# Mutations in a minibinder against a Chromobacterium acyl carrier protein

The target is an acyl carrier protein from Chromobacterium.

Target sequence: MACISMRGTCAMYPSIEQSVLALMTEHLSVDPAQLQPETQLVDQLYLDSLDLMDLLLTLNDAFDIELGVEDLVSIKTVADVCRVVERRLAGAGQREGGQP

Starting binder: SPSREELEKIYSEKAEIFRSLIKELEEIEEEGDEESEEEYEEILERASELFDELKELAKALRQ

In silico complex, binder last:
Amino acid sequence: MACISMRGTCAMYPSIEQSVLALMTEHLSVDPAQLQPETQLVDQLYLDSLDLMDLLLTLNDAFDIELGVEDLVSIKTVADVCRVVERRLAGAGQREGGQP
Amino acid sequence: SPSREELEKIYSEKAEIFRSLIKELEEIEEEGDEESEEEYEEILERASELFDELKELAKALRQ
Repeated sequence: MACISMRGTCAMYPSIEQSVLALMTEHLSVDPAQLQPETQLVDQLYLDSLDLMDLLLTLNDAFDIELGVEDLVSIKTVADVCRVVERRLAGAGQREGGQP
Repeated sequence: SPSREELEKIYSEKAEIFRSLIKELEEIEEEGDEESEEEYEEILERASELFDELKELAKALRQ
């Protein structure tokens, strides 16, 4: 939760989680209430491997990251999607250091 | 250059292969055979190549 306020009002910036949930809601055309952290992507949202691929490609474009098949096979819940996106974003920051 | 119809056919064929490779990765993990580590990595590499190819085909099909 990020809050920036000097006047007694709190401006909330979207977290990575909130951004992922919004993209999933729009991409999958589901009710936001269906996207709980423990919601199962296959068993409850009925996504197959191509649906997951399309979702990952949408996330890659939106966050400018490189999710791939290793991530696809590792995600089972909505929380897992958020985790892999956060991990790739953290890794992208490390590249600015000018590695050999 | 291939036509749109040809690109759609290629996409469908590669998507079926991709779906099959993901299923194989899941089956290898469930079986737990030690000899399968090299096979798993080869299938993962092929699936990753298809992932990239399907991405580029999707871009081409969007006009």

All structures and binding effects here are predicted from modelled interfaces, not measured.

## The faces of helices 1 and 2

Swapped into the starting design, which serves as the first reference, Y11→M and F51→Y impair predicted binding. Binder F51 lies against target M53, L57 and V69. Tyrosine keeps these contacts, adds target G68 and hydrogen-bonds to the backbone of target L67, while binder position 11 loses a faint contact with target M53. The contacts do not clearly explain the loss.

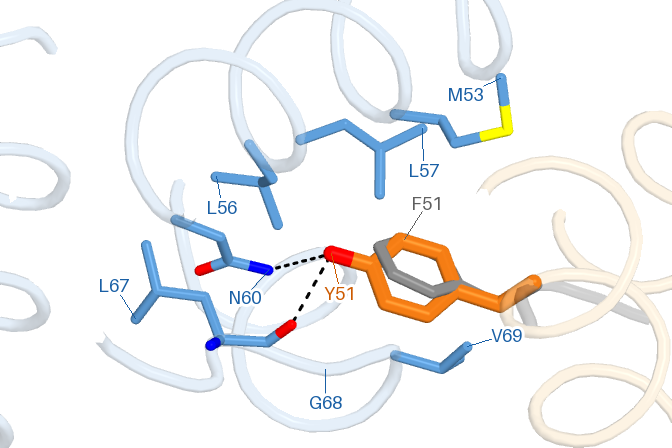
F51→Y beside target M53, L57, L67 and V69, with the old side chain gray, the new one orange and target residues blue. Throughout, dashed lines are the polar contacts of just the one model drawn; the text counts only contacts that most of the models share.

The mutant with A47→L and F51→L is expected to bind less tightly than the reference. Both leucines contact target V69, and binder L51 also reaches target L56 and G68. However, binder F18 loses target V69 and binder I22 loses target L72, suggesting that the new shapes disturb neighboring packing.

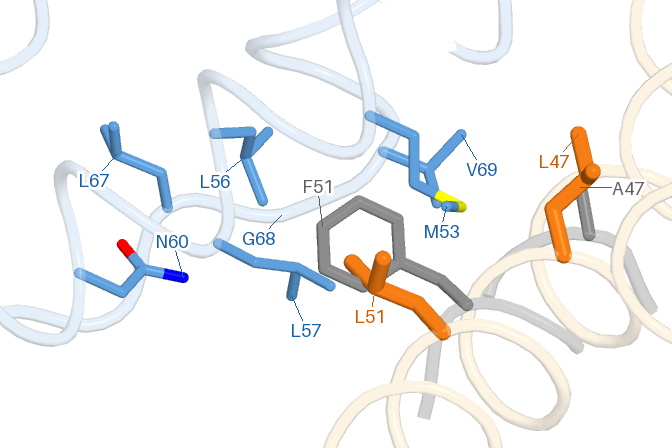
F51→L and A47→L near target M53, L56, L57 and V69.

I22→V with S48→L gives a large predicted loss in affinity. Binder I22 spans target S49, L72 and V73, whereas the shorter valine reaches only V73. Leucine turns a marginal contact with target V69 into a full one, but binder R19 leaves target L50. Lost reach and added bulk may both contribute.

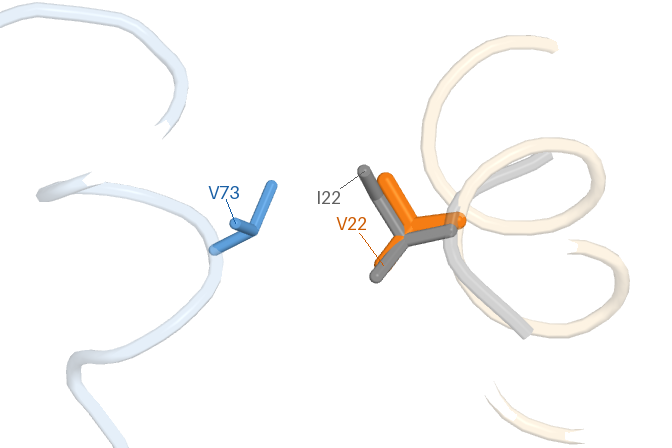
I22→V beside target V73, with the old binder superposed on the new pose.

Together, A15→D, L44→M, A47→D and L54→Y severely impair predicted binding. The original residues rest on target L50, V69, E70 and M53, but the mutant cannot be placed reliably on the target. Burying aspartates against the hydrophobic L50 and V69 is a plausible cause, though no mutation is isolated.

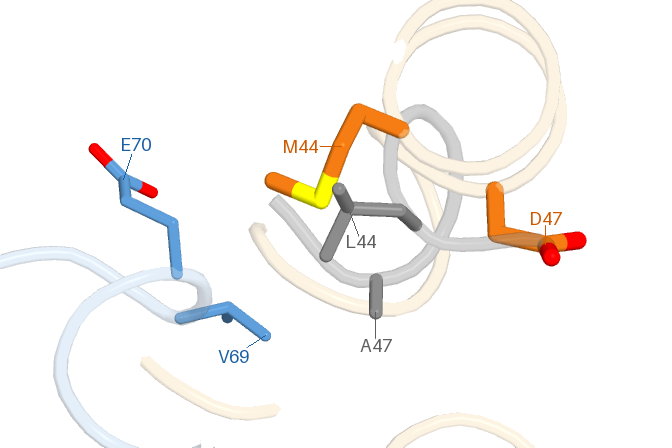
L44→M and A47→D with target V69 and E70.

The mutant carrying A15→W, F18→Y, R19→V and L44→I should bind more weakly than the reference. The pose shifts: binder W15 sits on target S49 and L72, and binder Y11 takes over target L50. Position 18 loses target L50 and M53, valine gives up the salt bridge to target D48, and isoleucine only grazes target E70. The bulky tryptophan may be displacing the helix.

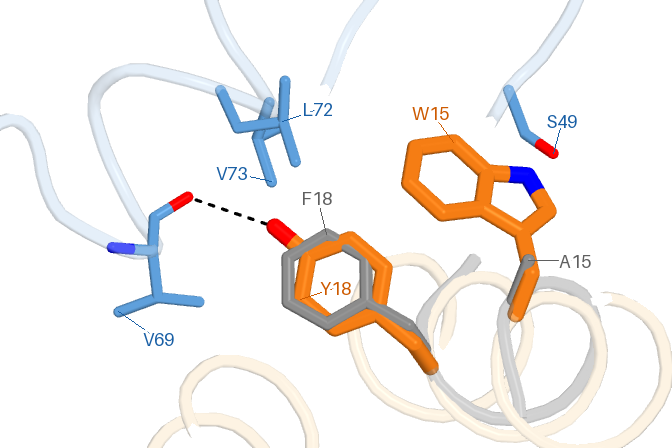
F18→Y and A15→W near target S49, V69 and L72, with the old binder superposed on the new pose.

## The periphery and adjoining hydrophobic contacts

For I17→V with E29→Q, the prediction is a gain in affinity. Neither original residue contacts the target steadily, and the glutamine only brushes target V73. Removing a negative charge may suit this acidic target, but the contacts offer little explanation. Both mutations are carried forward in the new reference.

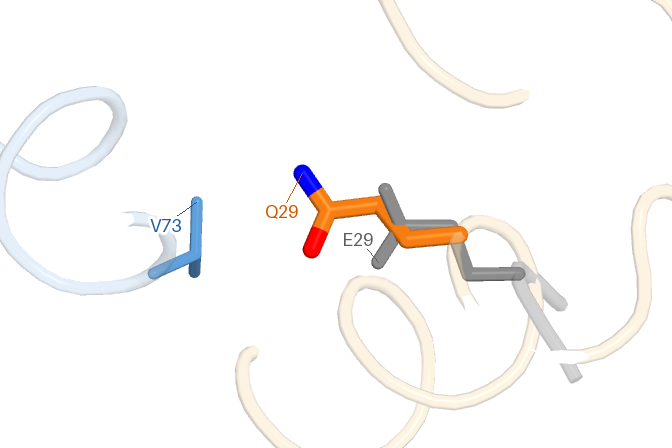
E29→Q beside target V73.

Introducing L25→M and K55→R weakens modelled binding. Binder L25 rests on target V73, whereas methionine only skims V69 and V73. Arginine keeps the lysine's contact with target L57. Binder F51 gains target L67, but F18 loses target L50 and I22 loses target V73, so looser packing along helix 1 is a possible cause.

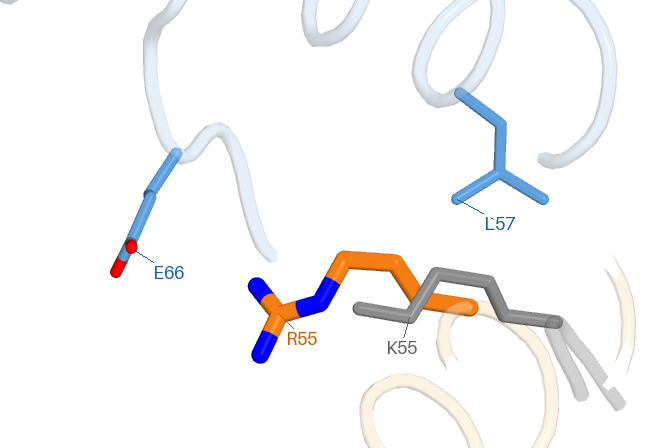
K55→R near target L57 and E66.

The Y40→I, S48→V mutant is expected to bind far less tightly than the reference. Isoleucine drops the tyrosine's light contact with target V73. Valine presses against target V69, and binder F18 loses target L50. As with leucine earlier, more contact from position 48 accompanies a large loss, hinting that space there is limited.

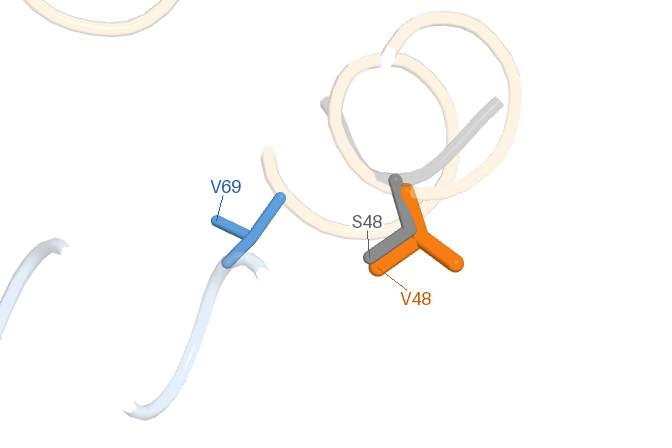
S48→V beside target V69.

L25→V with F51→L produces a steep drop in computed affinity. Valine still contacts target V73, but binder L51 loses target V69, and binder F18 loses target L50. Both mutants containing F51→L disturb F18, consistent with the aromatic ring supporting the surrounding packing.

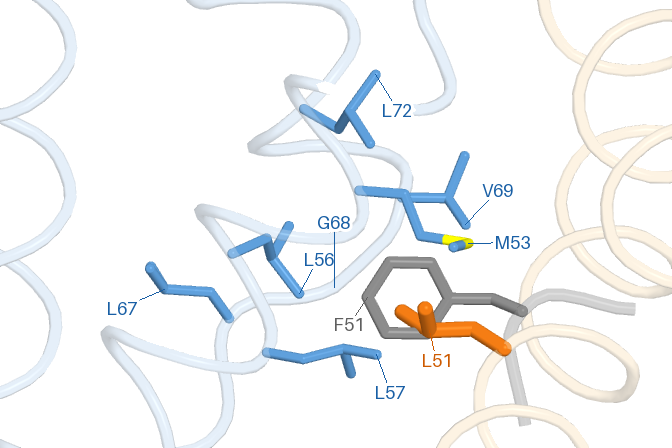
F51→L among target M53, L57, G68 and V69.

In combination, R19→K, L44→A, D52→N and L54→M reduce predicted binding. Lysine stays on target L50 but lacks the salt bridge to target D48, and alanine no longer reaches target V69 or E70. Methionine retains target M53, binder position 52 remains out of contact, and binder F18 loses target L50. Any of these lost interactions could matter.

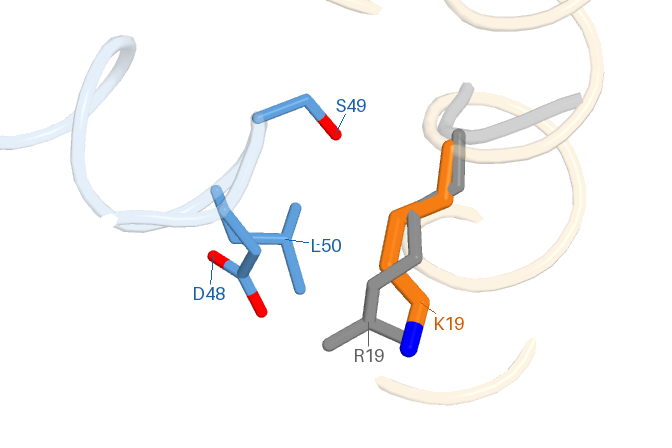
R19→K near target D48, S49 and L50.

The mutant with K9→R, I10→M, K23→D and A58→L should bind more tightly than the reference. Binder positions 9, 10 and 23 make no steady target contact before or after. Leucine, unlike alanine, lightly touches target M53, D54 and L57. Binder R62 gains a salt bridge to target D54, while binder R19 leaves target L50. Extending the interface along helix 2 may explain the gain, though no single mutation can be credited. This mutant becomes the reference.

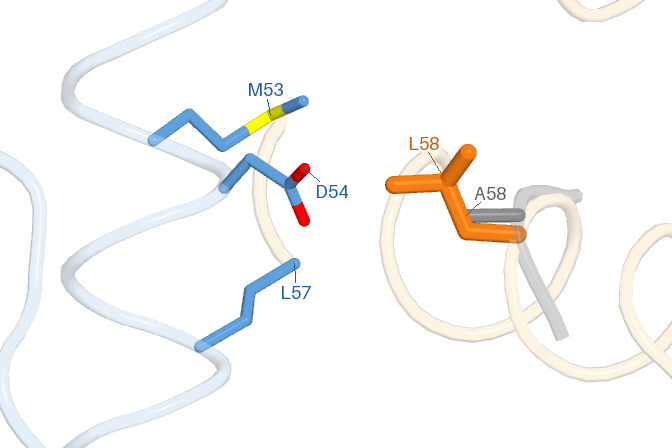
A58→L beside target M53, D54 and L57.

## The aromatic center and its surroundings

Placed in the new reference, F18→I, E26→Q, F51→W and L58→R sharply impair predicted binding. Binder F18 covers target L50, M53, V69 and L72, but isoleucine keeps only M53. Glutamine trades a salt bridge with target K76 for a hydrogen bond to the backbone of target V73. Tryptophan adds target L56 and L72 and a hydrogen bond to the target L67 backbone. Binder R58 pairs with target D54 and D61, while binder R62 loses its bridge. The new contacts apparently cannot offset those lost, perhaps chiefly at position 18.

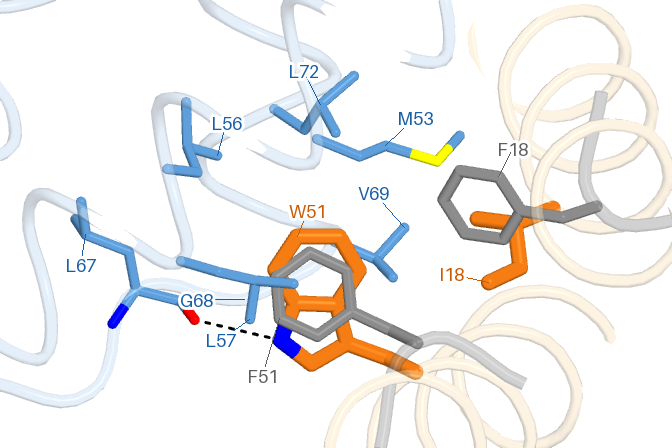
F51→W and F18→I among target M53, L56, L57, V69 and L72.

The E24→R, E37→A mutant is expected to bind about as well as the reference, which is retained. Neither position contacts the target steadily in either form. Removing negative charge from the binder therefore does not necessarily help.

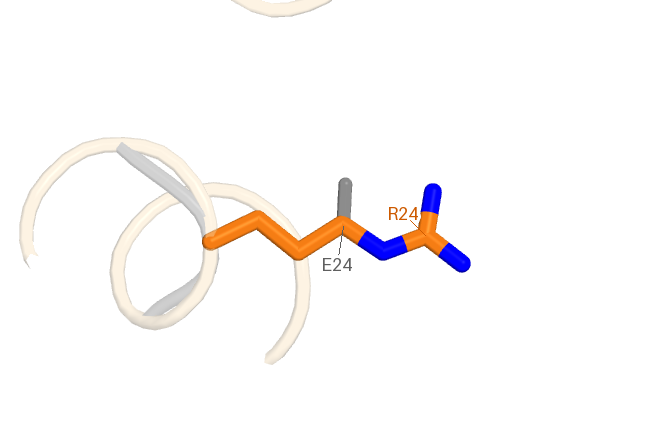
E24→R, with no target residue close enough to be drawn.

F18→L with S48→N gives a large loss in modelled affinity. Like isoleucine, leucine at position 18 keeps only target M53. Asparagine contacts target V69 and hydrogen-bonds to its backbone, but binder I22 loses target V73 and binder R62 loses its salt bridge. The result fits both a need for the ring and crowding at position 48.

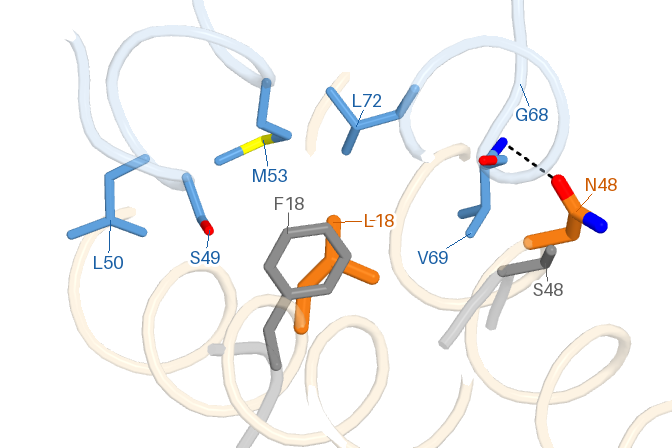
F18→L and S48→N near target L50, M53, V69 and L72.

Combining F18→Y and L58→V lowers predicted binding. Tyrosine lies on target S49 and L50, giving up M53, V69 and L72, and the shorter valine no longer brushes target L57. Both Y18 mutants cover only part of the phenylalanine's site, suggesting that the hydroxyl fits poorly in this hydrophobic patch.

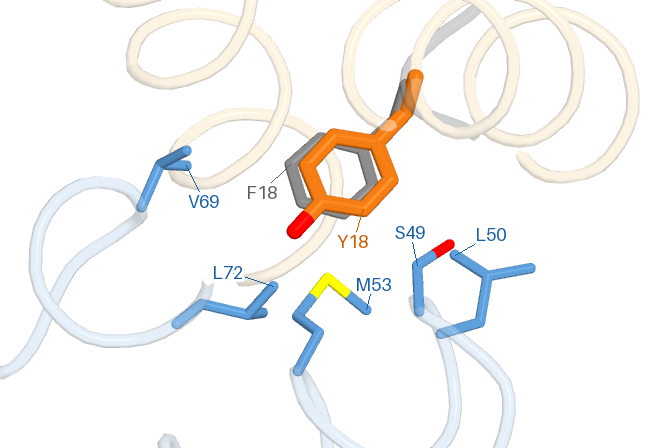
F18→Y near target S49, L50, M53 and V69.

The mutant with L44→Y and R62→Y should bind less tightly than the reference. Binder Y44 preserves the contacts with target V69 and E70, whereas binder Y62 makes no steady target contact. Losing the salt bridge to target D54 is the simplest explanation, although the larger ring at position 44 may contribute.

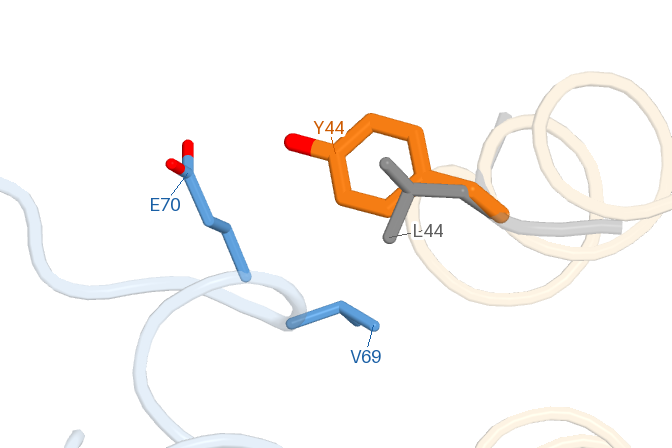
L44→Y beside target V69 and E70.

## The resulting interface

The best design carries I17→V and E29→Q together with K9→R, I10→M, K23→D and A58→L. It is predicted to bind better than the starting design, with a confidently modelled interface.

Final binder: SPSREELERMYSEKAEVFRSLIDELEEIQEEGDEESEEEYEEILERASELFDELKELLKALRQ

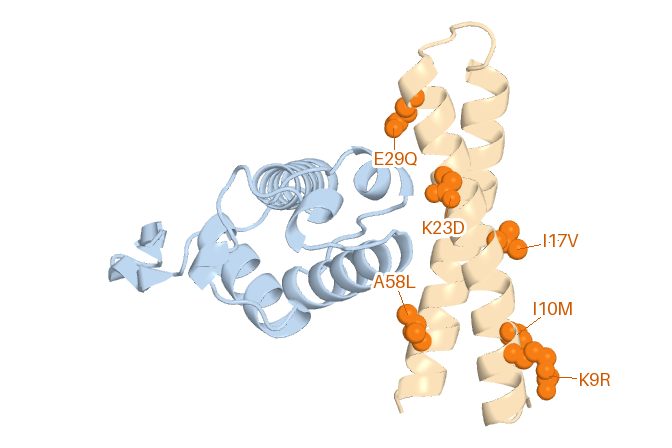
The final complex, with the target pale blue, the binder pale orange and side chains that differ from the start shown as orange spheres.

Because mutations were tested in groups, preferences at single positions are inferences. The predictions favor phenylalanine at binder positions 18 and 51, covering the hydrophobic patch of target L50, M53, L57, V69 and L72. Around them, they favor aliphatic binder residues: I22 and L25 on target V73, L44 on target V69 and L54 on target M53, with L58 at the margin. Small side chains appear to suit binder positions 15, 47 and 48. At the rim, binder K55 lies along target L57, and complementary charges pair binder E26 with target K76 and binder R62 with target D54.

The predictions disfavor replacing either phenylalanine, shortening the aliphatic contacts, enlarging binder S48 or placing acidic residues against the hydrophobic patch. The predicted gains come from peripheral changes that leave the central side chains intact.